Scientist: The target is the DUF4829 domain-containing protein from Lachnospira eligens.

Target sequence: MEDAVKVIKRKFKHMKGFELHKVYFVDDEFSESTLQAVNAKGKKQGWTEKFTQVVYFQTDFQTPIKESDINNPEWEANTEYIHYGWTLARSDGGKWRIISEGY

Starting binder: SDSSSSEDKKEKMEEFRRKLTAYGQFLNLLKLVDDKELIKSASKIYSEMMKLLNKHSKNVSSAALKKFEKLEKKYKKLKKEFDKKQAKAQ

Modelled complex:
Amino acid sequence: MEDAVKVIKRKFKHMKGFELHKVYFVDDEFSESTLQAVNAKGKKQGWTEKFTQVVYFQTDFQTPIKESDINNPEWEANTEYIHYGWTLARSDGGKWRIISEGY
Amino acid sequence: SDSSSSEDKKEKMEEFRRKLTAYGQFLNLLKLVDDKELIKSASKIYSEMMKLLNKHSKNVSSAALKKFEKLEKKYKKLKKEFDKKQAKAQ
């Protein structure tokens, strides 16, 4: 779990002009259902990888003033995004991958 | 005292803020299973909850709390609909 949050923290460290303000950690209430959903989607799409863990958390972050520094076309410049969700998954011994993000 | 204090309203709003993460997790699950009807309904409710929290972060009104409680009831109905669909799919 801490390792998955480190993936997102590292992402924000490498994004010029972004500020990570807060991290909200959530209980694992939907983790089993989410894992099943991610793997079912992968099977439909022909993925061979089967994920064994998922984690969900939220962040508050500020985008840079310059639009040219935005690296996601869905993000607006000079905007604070609050309670922005992140779902990460991994297989045994694997790296955490961002599966879904946003609202 | 004869009504909710400002501190009680603030505490209740912070409780709703904490719950927002669980509601966001449910919305994300709906997106992963691609239930377009439930996604549409839940997204609207979640967006309204975020707007209320953002607008009333420091000055909490009884009207805002009441509206949040109504939105929470709607969200719980959607969760019941989801659970029913999951049971039917089995």

Colleague: Every structure and change in binding discussed here is predicted, and none is measured.

Scientist: What does N28Q/M50R do to the binder?

Colleague: It is superior by the score, and both mutations are kept. On helix 1, the longer Q28 retains the hydrogen bond to target S100 and trades the one to T87 for the backbone of G102. On helix 2, M50 lay against target Y103, while R50 also reaches I82 and H83. Extra reach may help at either position, but their effects can't be separated.

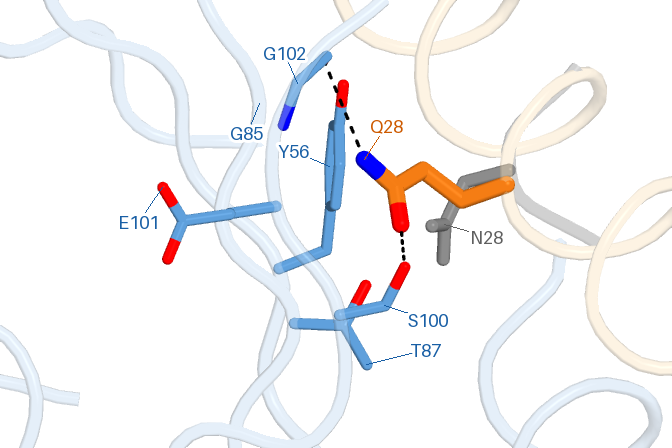
N28Q near target Y56, T87, S100 and G102, with the old side chain gray, the new one orange and target residues blue. Dashes in these pictures mark polar contacts in a single prediction; the text follows the consensus of the predictions, so the two can differ.

Scientist: And Q28Y/L32E, both on helix 1?

Colleague: That ranks lower than the best design so far. Y28 lies against target T34 and V38 but gives up glutamine's hydrogen bonds. E32 stays on target A37 and V38 and adds a salt bridge to K41. Binder L27 also loses target Y103, so perhaps the bulky ring displaces the helix.

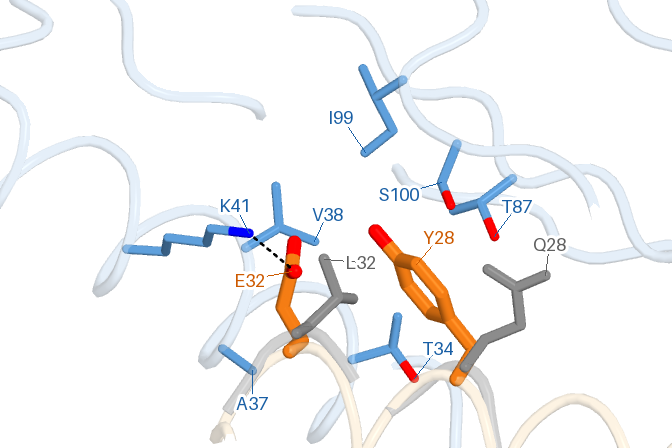
Q28Y/L32E with target T34, A37, V38, K41 and S100.

Scientist: How does R17K/Y46K fare?

Colleague: The model makes it less likely to bind. R17, on helix 1, hydrogen-bonded to target Y24 and H83, while K17 only grazes H83. Y46, on helix 2, hydrogen-bonded to target Q58 and the H83 backbone and rested on Y103. The flexible K46 hardly engages that site, so both substitutions remove plausible anchors.

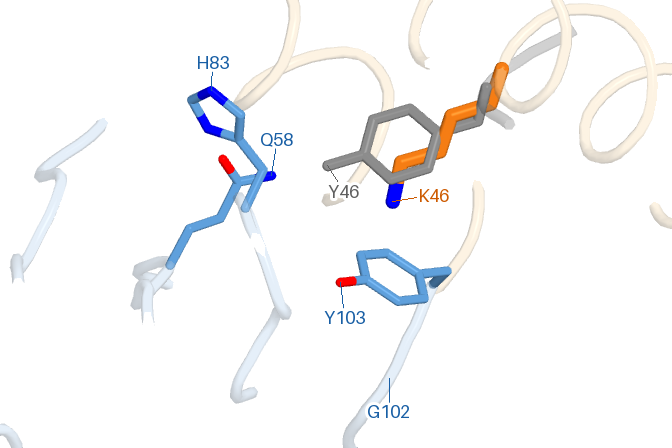
Y46K beside target Q58, H83, G102 and Y103.

Scientist: What about reversing the charge with R17D?

Colleague: This variant ranks higher and becomes the best design so far. Arginine put a positive charge near target K22. Aspartate forms a salt bridge there, while still touching Y24 and hydrogen-bonding to H83. Relief of the repulsion is a likely reason.

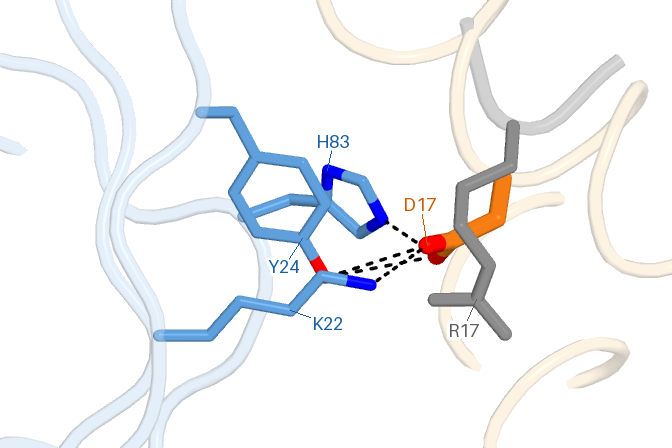
R17D among target K22, Y24 and H83.

Scientist: And another reversal, R50E?

Colleague: By the score, it is inferior. E50 hydrogen-bonds to target Y103 and the I82 backbone, but no longer touches H83. Elsewhere, binder D17 loses its salt bridge, and binder F26 and L29 leave target F30. The new bonds seem not to offset those losses.

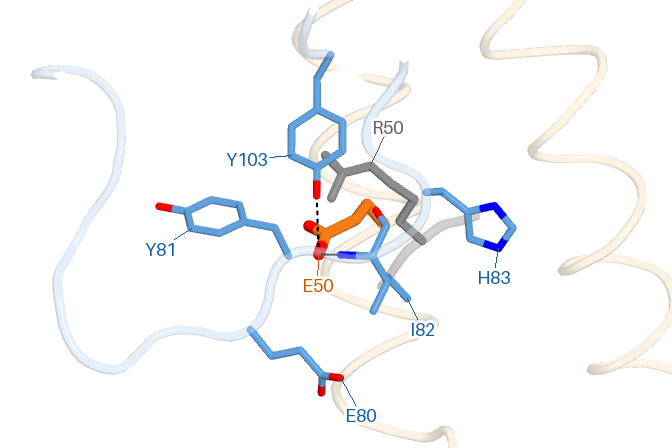
R50E with target E80, I82, H83 and Y103.

Scientist: What happens with L20I/L29A on helix 1?

Colleague: It ranks far lower. I20 still touches target H83 but lacks the backbone hydrogen bond that L20 had with Q58. A29 is too short to cover target F30 and S33 as leucine did. Either the altered branching or the lost surface could be responsible.

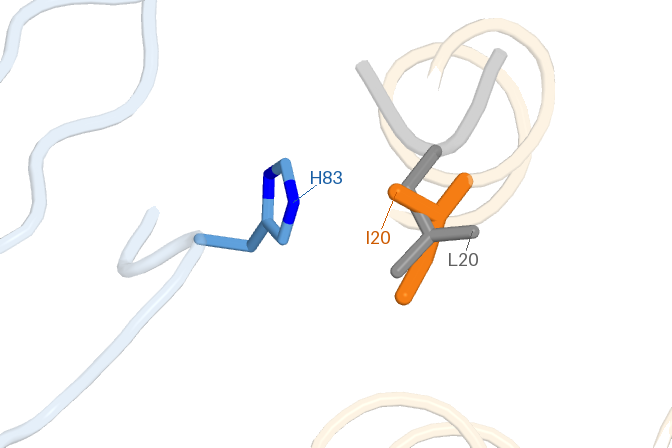
L20I next to target H83.

Scientist: Suppose R50E is paired with Q90N.

Colleague: That is less likely to bind, by the model. Binder position 90, at the chain's end, makes no lasting contact either way. E50 touches target I82 and Y103 without H83, and the D17 salt bridge disappears again. Since R50E also fell behind alone, it is the likelier cause.

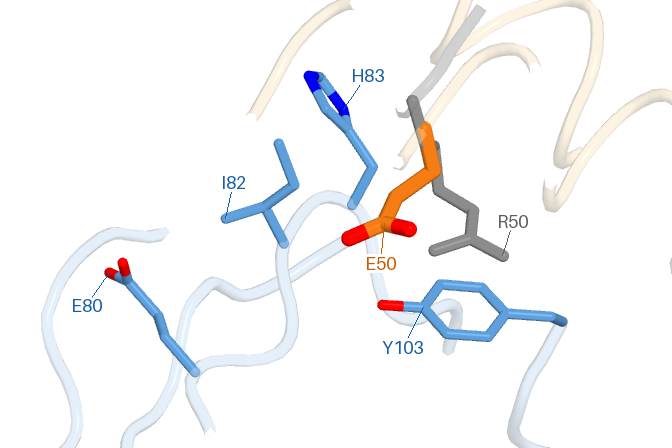
R50E alongside target E80, I82, H83 and Y103.

Scientist: G24A adds only a methyl group. What does that do?

Colleague: The variant is far inferior by the score. G24 on helix 1 has a backbone hydrogen bond with target Y56, whereas alanine merely brushes Y56 and Q58. Binder L20 loses its hold on target Q58 and H83 too. I infer that the helix lies so close here that even a methyl pushes it away.

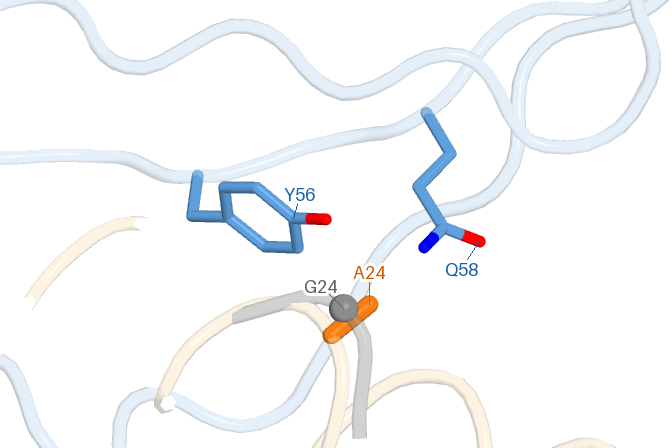
G24A facing target Y56 and Q58.

Scientist: And F26D, further along that helix?

Colleague: The model finds it much less likely to bind. F26 rested against target F30, and aspartate makes no lasting contact. Binder Q25 also loses its backbone hydrogen bond with target Y56. A small charged group is probably a poor neighbour for that hydrophobic ring.

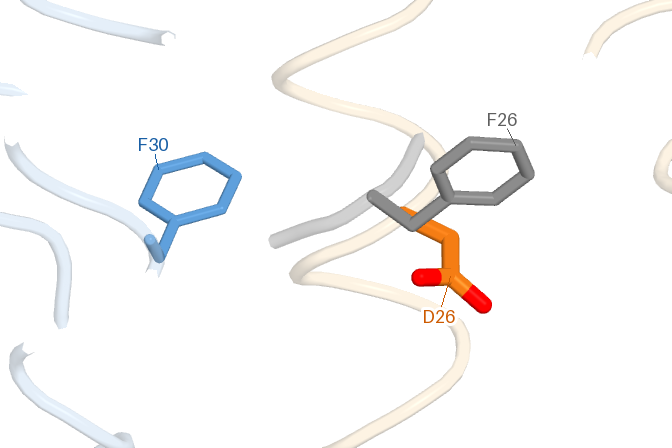
F26D near target F30.

Scientist: Would a ring suit position 50, as in R50Y?

Colleague: It ranks much lower. Y50 keeps target I82 and Y103 but misses H83. That small difference doesn't explain so large a drop, though arginine's flexibility or charge may matter.

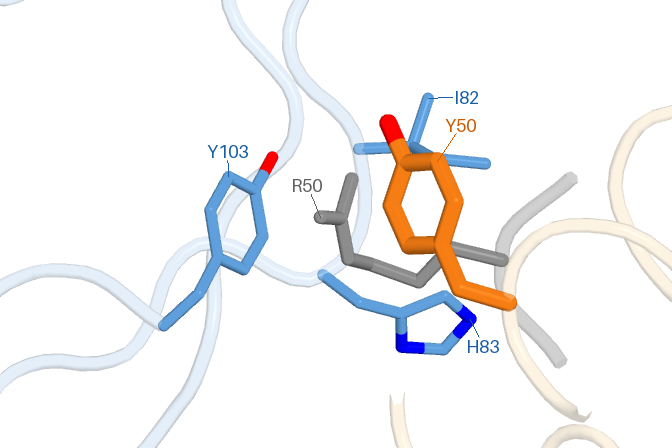
R50Y with target I82, H83 and Y103.

Scientist: What about Q25L on helix 1?

Colleague: It is about level by the score, so Q25 stays. Leucine covers the same target residues, V26, F30 and Y56, without the backbone hydrogen bond to Y56, suggesting that packing matters more here. Binder R50 also loses target H83, so that contact alone is unlikely to explain arginine's advantage.

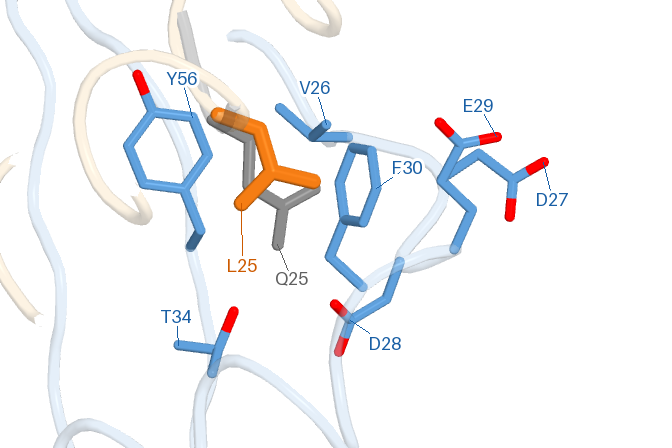
Q25L among target V26, F30 and Y56.

Scientist: How does N54K on helix 2 compare?

Colleague: By the model it is more likely to bind, and it is carried forward. Asparagine touched only target I82. Lysine keeps that contact, extends along E80 and hydrogen-bonds to its backbone. Its length, and perhaps its positive charge near a glutamate, appear to suit this loop.

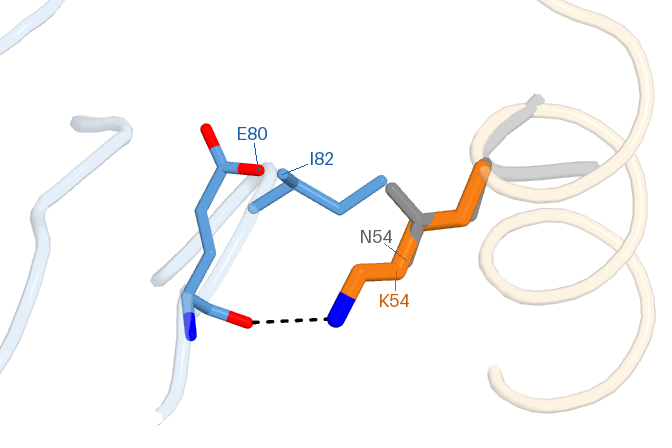
N54K beside target E80 and I82.

Scientist: And the conservative L32I?

Colleague: Its rank is essentially unchanged, and L32 remains. Both side chains rest on A37 and V38 of the target's helix, which seems to accept either hydrophobic shape.

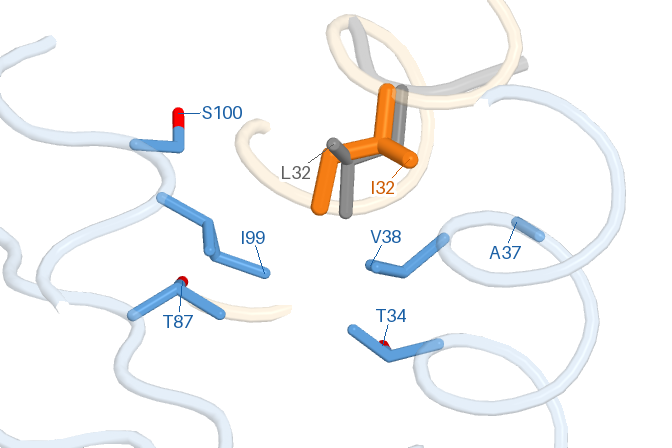
L32I with target T34, A37 and V38.

Scientist: What comes of L20F/L27K on helix 1?

Colleague: By the score, it is greatly inferior. F20 touches target H83 but, like isoleucine, lacks the backbone hydrogen bond with Q58. K27 stays on target Y103 and adds a hydrogen bond to its backbone, while binder K31 stops packing there. Leucine may fit position 20 best, though neither replacement appears alone.

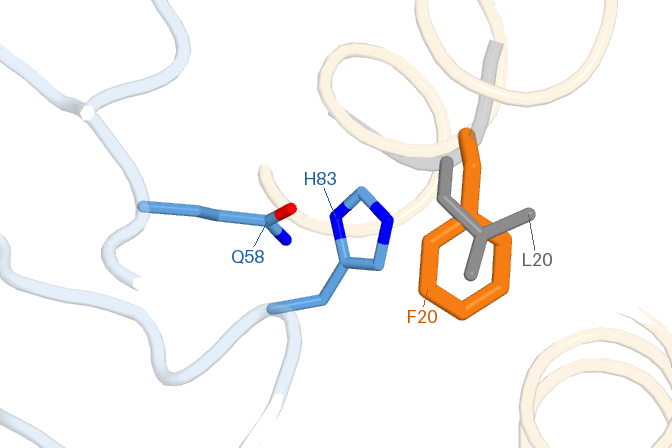
L20F near target Q58 and H83.

Scientist: And F26V/K79M?

Colleague: It is about as likely to bind, by the model, and neither mutation is kept. V26 still touches target F30, while M79, on helix 3, gives up lysine's contact with that ring. Set against F26D, this suggests that position 26 needs a hydrophobic group but not necessarily an aromatic one.

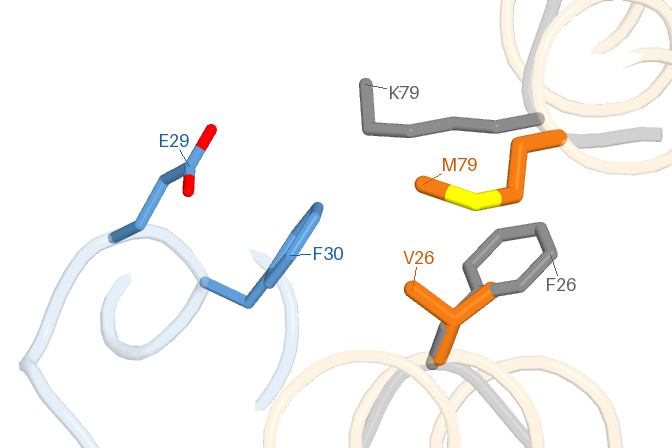
F26V/K79M with target E29 and F30.

Scientist: What does Q25M/S43R do?

Colleague: It ranks higher, and both mutations join the best design so far. M25 packs against target F30 and Y56, without glutamine's backbone hydrogen bond. On helix 2, S43 had no lasting contact, but arginine reaches the backbone of target Y103 and hydrogen-bonds to it. Either change could supply the gain.

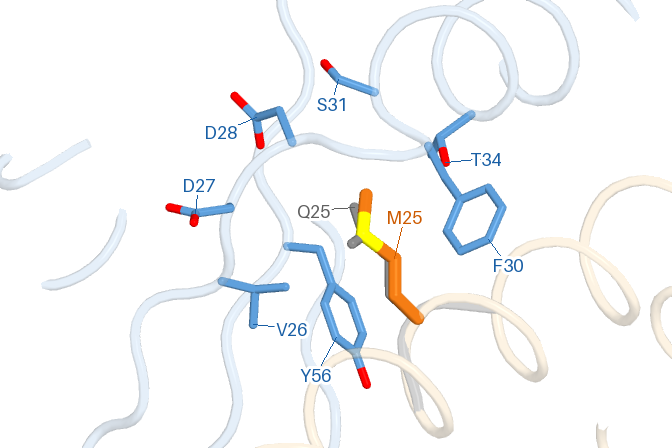
Q25M among target V26, F30 and Y56.

Scientist: How about A22P/L29Q, both in helix 1?

Colleague: This variant is superior by the score, so both carry forward. A22 only skimmed target F30, and proline makes no lasting contact. L29 was by now touching just target S33, whereas Q29 lies against F30 and hydrogen-bonds to T34. Binder M25 also spreads onto target V26 and E29. Proline usually strains a helix and might shift this one, but its contribution is unclear.

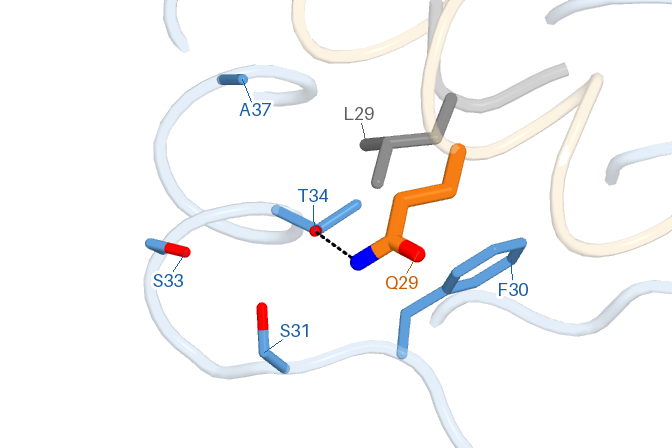
L29Q beside target F30, S33 and T34.

Scientist: And G24T/L27Y?

Colleague: It is far less likely to bind, by the model. No reliable bound arrangement emerges, so I can't describe new contacts. Before, G24 had its backbone bond with target Y56, and L27 lay on target Y103. Given the result with alanine, crowding by threonine at 24 is a reasonable suspect, though tyrosine may contribute.

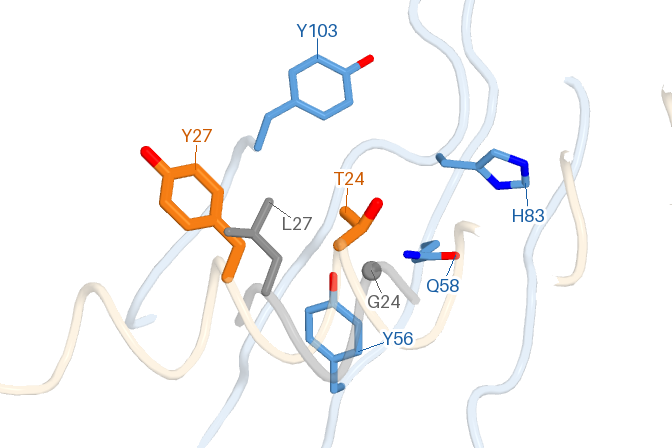
G24T/L27Y with target Y56, Q58, H83 and Y103.

Scientist: What happens with M25L?

Colleague: It ranks lower, so methionine stays. M25 spans target V26, D28, E29, F30 and Y56, while leucine keeps only F30 and Y56. Binder Q28, Q29 and L32 also lose target F30. The longer, unbranched methionine seems to follow this loop better in the current design.

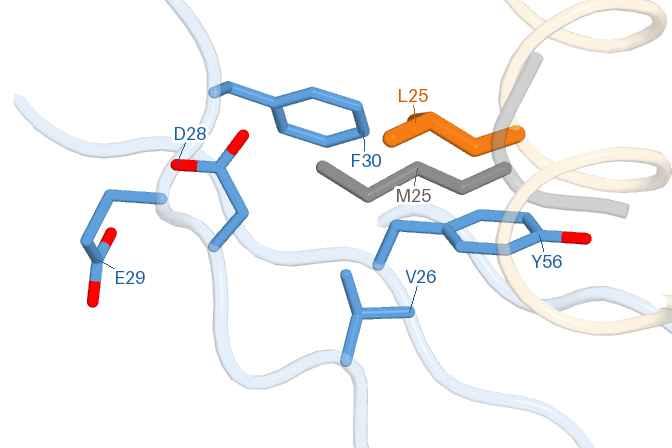
M25L among target V26, D28, E29, F30 and Y56.

Scientist: Which design is best overall?

Colleague: The one carrying R17D/A22P/Q25M/N28Q/L29Q/S43R/M50R/N54K. It ranks far higher than the start, and its interface is predicted with confidence.

Its sequence is: SDSSSSEDKKEKMEEFDRKLTPYGMFLQQLKLVDDKELIKSARKIYSEMRKLLKKHSKNVSSAALKKFEKLEKKYKKLKKEFDKKQAKAQ

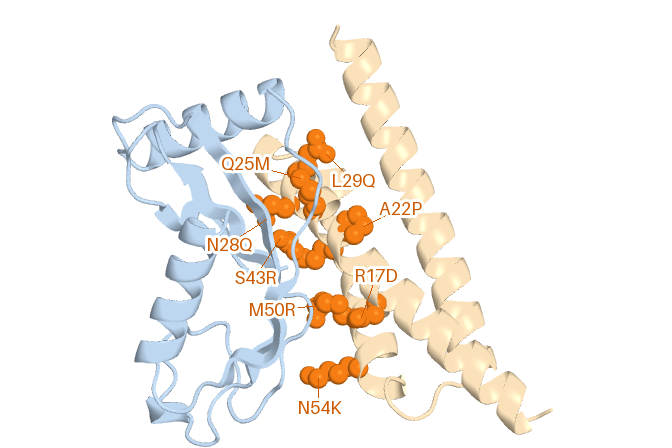
The final complex, with the target pale blue, the binder pale orange and side chains that differ from the start as orange spheres.

Scientist: So what does this target want from a binder?

Colleague: The predictions favor a closely seated helix 1, with glycine at 24 against target Y56, and L20 and T21 beside target Q58. Methionine suits 25, across the target loop around F30. Glutamines at 28 and 29 offer hydrogen bonds to target T87, S100 and T34, while L27 and K31 meet target Y103 and an aliphatic residue at 32 covers target V38. Aspartate is preferred at 17, where the final model keeps its bonds to target H83, though not the K22 salt bridge.

On helix 2, they favor Y46 bonding to target Q58 and H83, and long, positive side chains at 43, 50 and 54, reaching target Y103, I82 and E80. Support for 43 and 46 comes only from paired mutations.

They argue against anything larger than glycine at 24, aspartate at 26, a positive charge at 17, and glutamate or tyrosine at 50. Less certainly, they disfavor replacing L20 or putting a bulky ring at 28.